# Shaping a minibinder for a winged helix-turn-helix protein

How does a small protein grip a surface where positive charges sit beside oily side chains? Covering nonpolar groups is generally favorable, but taking water away from a charge is costly unless a partner replaces it. This is the problem posed by the target, an archaeal winged helix-turn-helix domain-containing protein, of which the sequence may be one domain.

Target sequence: MGQAEVVNFLKKCEKPVTRKEIADGLNWDPIRVSRLLKDLLKGKDIDFIEHQRDEASKLVGYVLLRRTRFFFLVEGYGD

Starting 78-residue minibinder: SMADDPNASPLERLAARLTPKLARVVARERGEDADEVAARLRRMSVEEIFAVMDKYGDEFEEENGIALEDPGAPLSQQ

Computed backbone of the complex, before any changes:
Amino acid sequence: MGQAEVVNFLKKCEKPVTRKEIADGLNWDPIRVSRLLKDLLKGKDIDFIEHQRDEASKLVGYVLLRRTRFFFLVEGYGD
Amino acid sequence: SMADDPNASPLERLAARLTPKLARVVARERGEDADEVAARLRRMSVEEIFAVMDKYGDEFEEENGIALEDPGAPLSQQ
Repeated sequence: MGQAEVVNFLKKCEKPVTRKEIADGLNWDPIRVSRLLKDLLKGKDIDFIEHQRDEASKLVGYVLLRRTRFFFLVEGYGD
Repeated sequence: SMADDPNASPLERLAARLTPKLARVVARERGEDADEVAARLRRMSVEEIFAVMDKYGDEFEEENGIALEDPGAPLSQQ
């Protein structure tokens, strides 16, 4: 459970966001959020843009250790 | 070692601190000896270490209970 909370958070976002940004916004453990994101991707309710470490680090404003996914709601989700 | 090198960049030192934990994850996933993997990782460039982290990052987070997206050095000194 928790998929609805992730979707509602993403509805408020004006841009794609990382797992950490979602976890911080919901005050949840990022590892738990990873499972919810995997389920939402499988249902095609969300998608992501993946940025390599350097570019992703620029986007979030601090050093990241690997390529990083930025998630967003798919238009017409729930169809 | 790069972890102790005062001339190494902060990123190089962070990568070196991650190496023991990363080596255990890689060794488990590949069926290799952890000490041999660690020695191999210590000879890698920062770029090569991050390529390994890209490949085994999910396993690293699960094994160590660590979110790799945390700011700074989530594994060492928060």

All structures and binding effects here are predicted by computation rather than measured.

At the start, binder Leu14, Leu18, Phe50 and Leu68 gather around Leu65 in a target loop. Binder Asp54, Asp58, Glu61 and Glu69 meet a basic patch formed by target Arg19, Lys20, Arg66 and Arg67. Each trial makes one mutation in the best design so far and is compared with that design.

## Trial 1: Ala15Leu

Is predicted binding to the target diminished in the Ala15Leu variant?

Result: No; it is enhanced, and Leu15 is kept. In the binder's first helix, alanine has no steady target contact, whereas leucine just reaches target Leu65. Elsewhere, binder Asp70 settles against target Lys20, binder Glu69 loses a backbone hydrogen bond to target Tyr62, and binder Pro71 leaves both target residues. The gain may reflect this rearrangement as much as the small nonpolar contact.

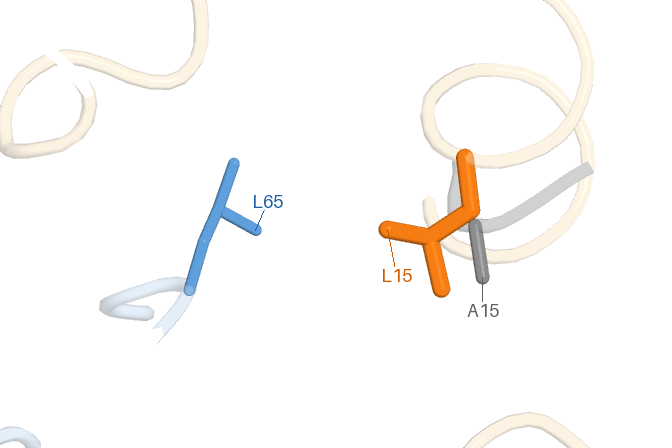
Ala15Leu is shown with the old side chain in gray, the new one in orange and target Leu65 in blue. Each close-up shows one of several predicted models, with close polar atoms joined by dashes; only those that persist from model to model count as bonds in the text.

## Trial 2: Glu69Tyr

Would Glu69Tyr be a gain or a loss for predicted binding?

Result: A large loss. Glu69, in the binder's fourth helix, forms a salt bridge with target Arg19 and lies against target Lys20 and Leu64. Tyrosine leaves the binder without a reliable placement, plausibly because a neutral ring cannot replace the charge pairing.

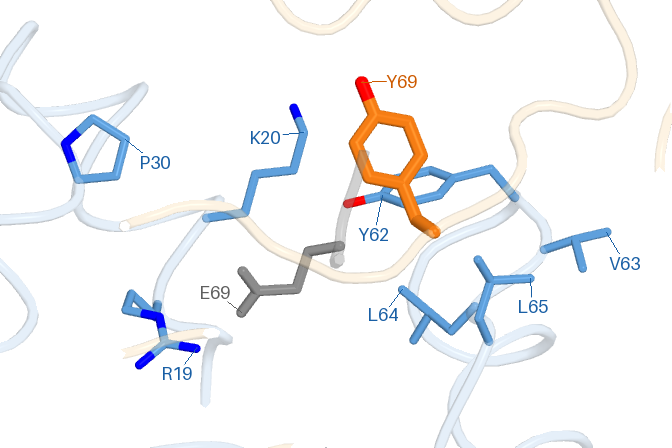
Glu69Tyr is shown with target residues including Arg19, Lys20 and Leu64.

## Trial 3: Glu69Arg

With Glu69Arg, is modelled binding tightened or loosened?

Result: Greatly loosened, by the look of it. Arginine puts a positive charge where glutamate faces target Arg19 and Lys20. Repulsion is a reasonable inference, but the complex is too uncertain for new contacts to be read.

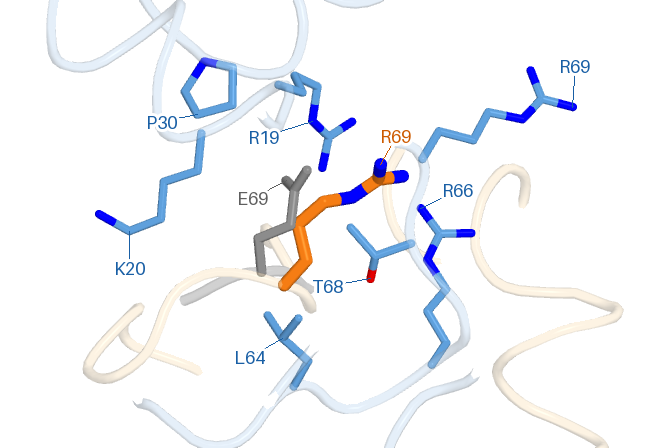
Glu69Arg is laid onto the earlier design's pose, with target residues including Arg19, Lys20 and Arg66.

## Trial 4: Met53Phe

Is predicted binding lower or higher after Met53Phe?

Result: Higher, and Phe53 is carried forward. From the binder's third helix, both side chains only graze target Leu65 and Arg66, but neighboring binder Asp54 gains a backbone hydrogen bond to target Arg67. A less flexible side chain than methionine may help settle this helix.

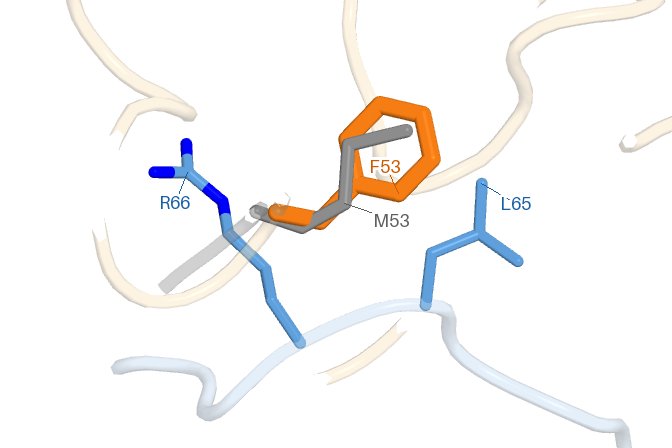
Met53Phe is shown with target Leu65 and Arg66.

## Trial 5: Asp58Thr

Is computed binding diminished in the Asp58Thr variant?

Result: Yes, diminished. Asp58, in the binder's third helix, makes a salt bridge with target Arg66, which neutral threonine merely brushes. Binder Glu61 gains contact with target Ile31, apparently too little to repay the lost charge pair.

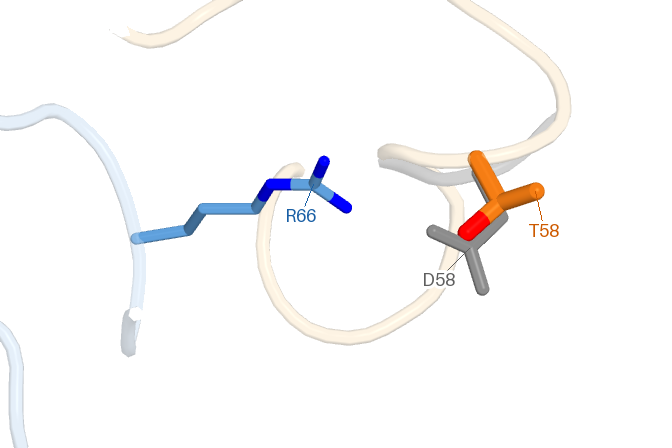
Asp58Thr is shown with target Arg66.

## Trial 6: Glu69Ile

Would Glu69Ile be a gain or a loss for modelled binding?

Result: A large loss, with no dependable bound arrangement. Isoleucine could in principle suit target Leu64, but it offers nothing to the charge of target Arg19. Nonpolar bulk seems a poor substitute for glutamate's salt bridge.

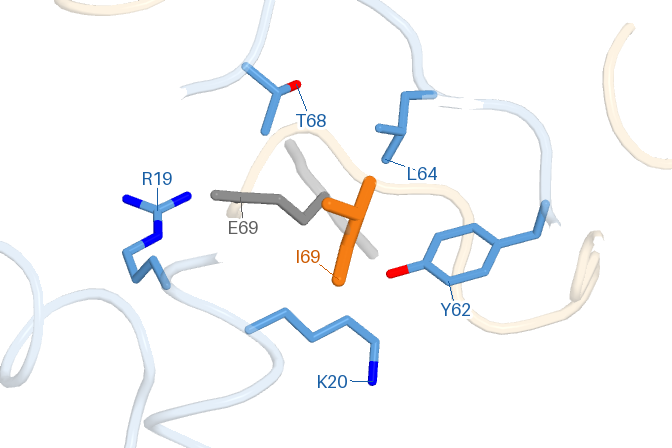
Glu69Ile is laid onto the earlier design's pose, with target residues including Arg19, Lys20 and Leu64.

## Trial 7: Gly57Glu

With Gly57Glu, is predicted binding tightened or loosened?

Result: Sharply loosened, it appears. Gly57, in the binder's third helix, lightly touches target Arg66. An acid might seem a natural partner, yet the variant has no trustworthy docking position. There may be too little room, or too much negative charge beside binder Asp54, Asp58 and Glu61.

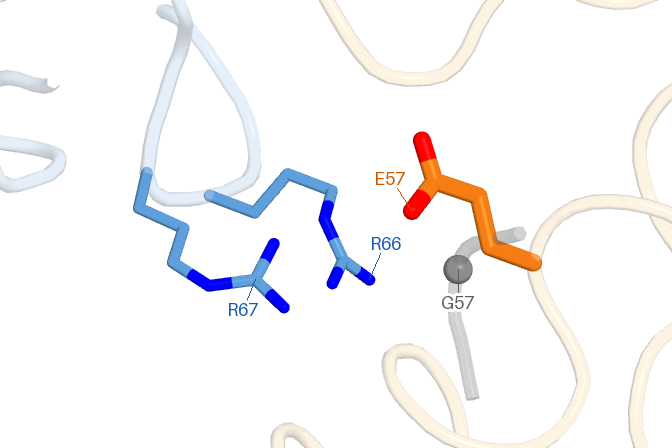
Gly57Glu is shown with target Arg66 and Arg67.

## Trial 8: Asp54Glu

Is expected binding lower or higher after Asp54Glu?

Result: Lower. From the binder's third helix, both acids rest against target Arg66 and Arg67 and hydrogen-bond to the latter's backbone. Glutamate adds a salt bridge with target Arg67 but loses the hydrogen bond made by its own backbone. The shorter aspartate probably fits the spacing better, so an extra salt bridge need not help.

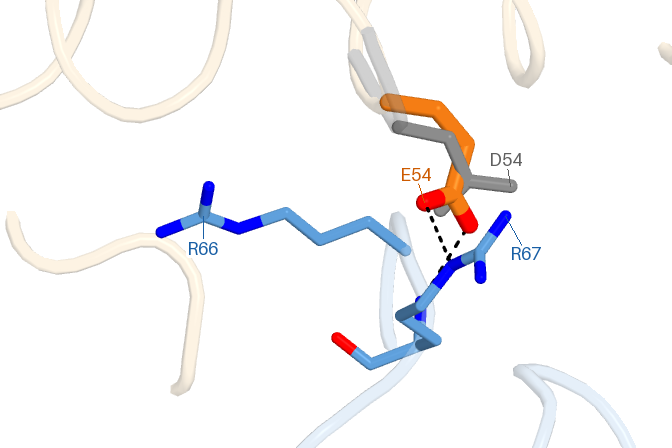
Asp54Glu is shown with target Arg66 and Arg67.

## Trial 9: Phe53Leu

Is predicted binding diminished in the Phe53Leu variant?

Result: No, it is about the same, and Phe53 stays. Leucine skims target Leu65 and Arg66 as phenylalanine does, while binder Leu14 picks up contact with target Leu65. The earlier gain over methionine therefore seems not to require an aromatic ring.

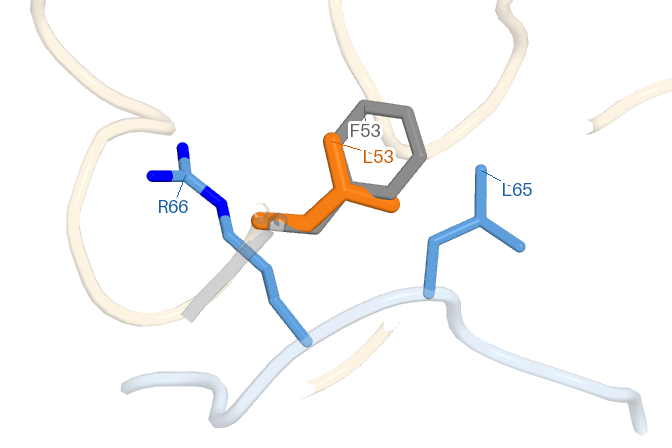
Phe53Leu is shown with target Leu65 and Arg66.

## Trial 10: Leu18Ile

Would Leu18Ile be a gain or a loss for computed binding?

Result: A loss. Leu18, in the binder's first helix, has a faint contact with target Leu65 that isoleucine does not sustain. Branching nearer the backbone may shorten the reach or disturb helix packing, though so small a contact change is an incomplete explanation.

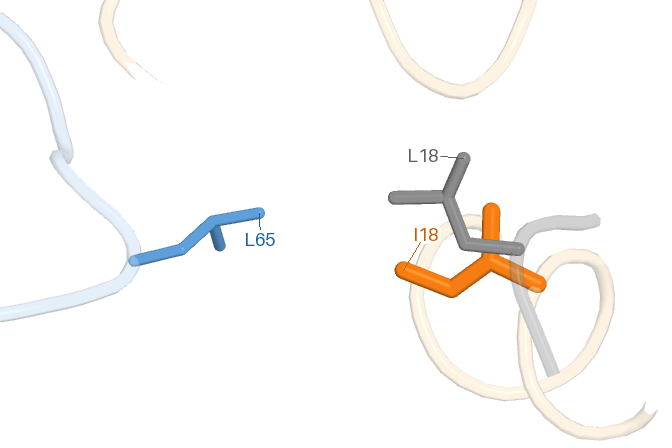
Leu18Ile is shown with target Leu65.

## Trial 11: Glu69Lys

With Glu69Lys, is predicted binding tightened or loosened?

Result: Much loosened, by the look of it, and the binder's position is uncertain. Lysine is flexible like glutamate but cannot form its salt bridge with target Arg19. As with arginine, a positive charge seems ill suited to this basic patch.

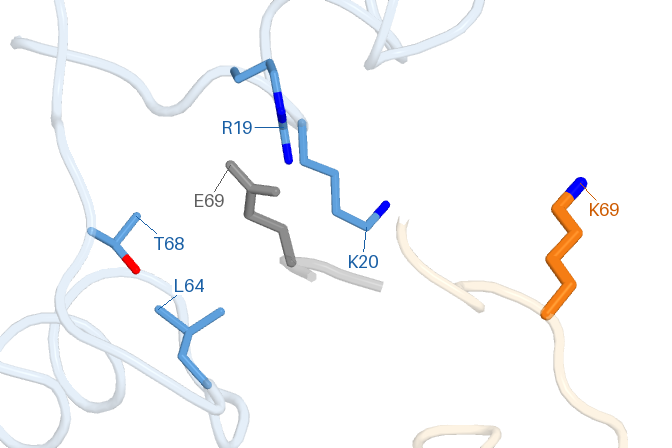
Glu69Lys is laid onto the earlier design's pose, with target Arg19, Lys20, Leu64 and Thr68.

## Trial 12: Glu69Val

Is modelled binding lower or higher after Glu69Val?

Result: Far lower, again without a reliable complex. Small, bulky, aromatic and basic replacements all fare badly here. Each lacks the carboxylate that pairs with target Arg19, which is the likeliest common cause.

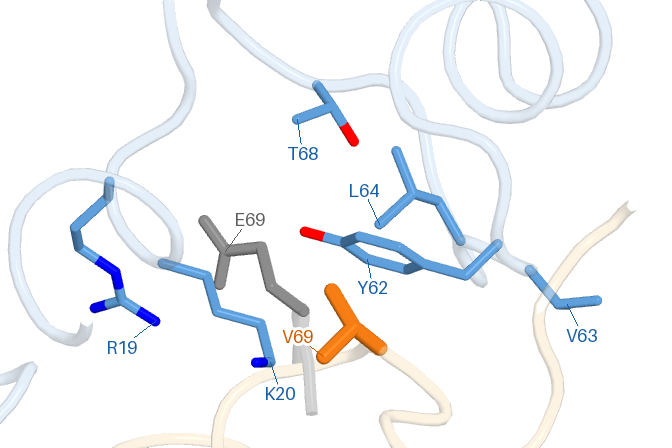
Glu69Val is shown with target residues including Arg19, Lys20 and Leu64.

## Trial 13: Gln77Asn

Is expected binding diminished in the Gln77Asn variant?

Result: No, it is essentially unchanged, and Gln77 stays. In this loop near the binder's end, neither amide holds a lasting target contact, so shortening the side chain presumably matters little.

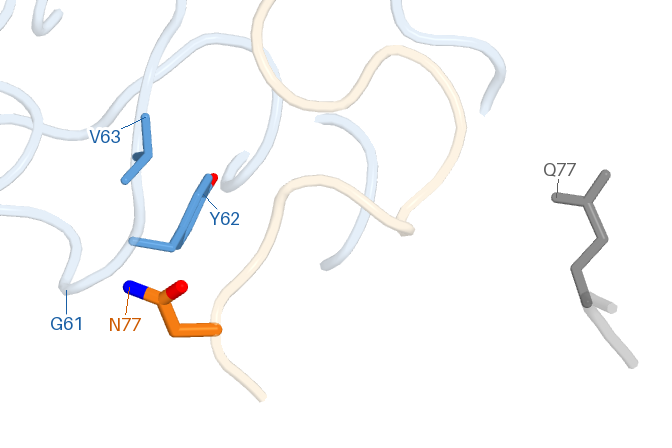
Gln77Asn is shown with the old binder laid onto the new pose, along with target Gly61, Tyr62 and Val63.

## Trial 14: Pro71Leu

Would Pro71Leu be a gain or a loss for predicted binding?

Result: A gain, and Leu71 joins Leu15 and Phe53 in the best design so far. Proline, in the binder's fourth helix, sits against target Leu65, whereas leucine only grazes it. However, binder Ala73 now meets target Tyr62, and binder Leu75 replaces binder Leu11 against target Val63. Binder Asp54 loses its own backbone's hydrogen bond to target Arg67, and binder Asp70 loses packing against target Lys20, though the two are paired by charge. Removing proline's backbone constraint may let the helix lie better along the target loop.

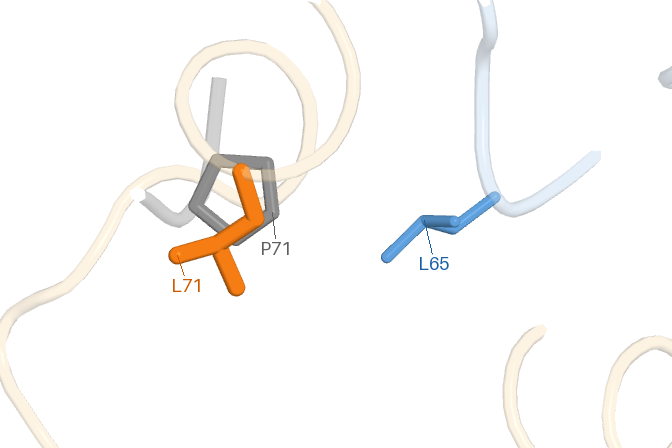
Pro71Leu is shown with target Leu65.

## Trial 15: Glu61Arg

With Glu61Arg, is computed binding tightened or loosened?

Result: Greatly loosened, it seems. Glu61, in the binder's third helix, forms salt bridges with target Arg19 and Arg66 and touches target Ile31. Arginine instead brings a like charge close to target Arg19. Binder Glu69 also loses its salt bridge and its packing against target Lys20, and binder Ala67 leaves target Pro30. New contacts with target Val63, Leu65 and Arg66 apparently cannot offset the disrupted charge network.

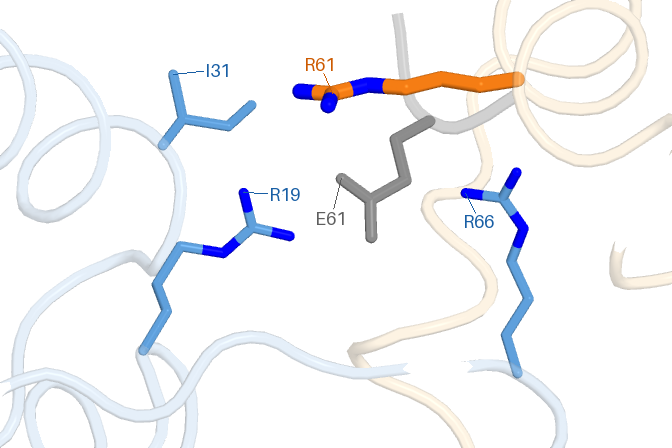
Glu61Arg is shown with target Arg19, Ile31 and Arg66.

## Trial 16: Asp70Asn

Is predicted binding lower or higher after Asp70Asn?

Result: Lower. Asp70, in the binder's fourth helix, forms a salt bridge with target Lys20, while asparagine only brushes target Lys20 and Pro30. Because the side chains are nearly the same shape, the missing charge is the probable cause.

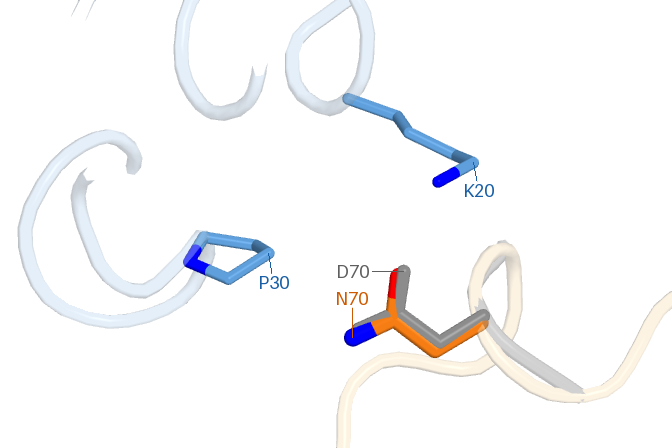
Asp70Asn is shown with target Lys20 and Pro30.

## The final design: Ala15Leu/Met53Phe/Pro71Leu

The best design overall has a confidently modelled interface and is predicted to bind far better than the starting design.

Final sequence: SMADDPNASPLERLLARLTPKLARVVARERGEDADEVAARLRRMSVEEIFAVFDKYGDEFEEENGIALEDLGAPLSQQ

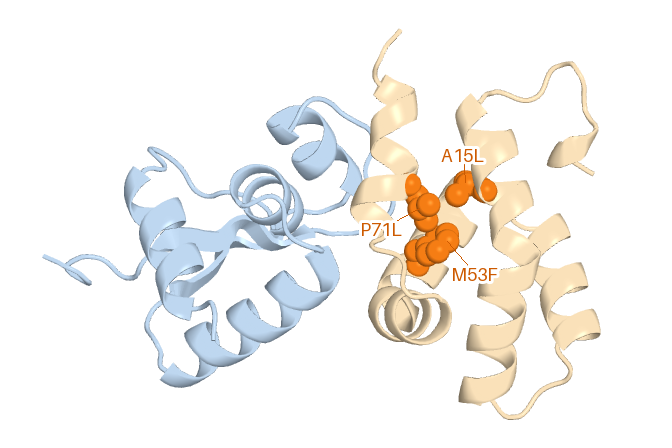
The final complex shows the target in pale blue and the binder in pale orange, with the Ala15Leu/Met53Phe/Pro71Leu side chains as orange spheres.

## What this target wants from a binder

The predictions favor precisely placed acids: binder Asp54 against target Arg66 and Arg67, binder Asp58 at target Arg66, binder Glu61 between target Arg19 and Arg66, binder Glu69 at target Arg19, and binder Asp70 at target Lys20.

Nonpolar packing comes from binder Phe50, Ala67, Leu68, Ala73 and Leu75, although no trial tests these directly. At the edge of the interface, the predictions favor leucine at binder positions 15, 18 and 71, and phenylalanine or leucine at 53, even though these make little direct contact.

On the binder, they argue against removing the charge at 58, 69 or 70, reversing it at 61 or 69, lengthening Asp54, putting isoleucine at 18, or adding another acid in place of Gly57.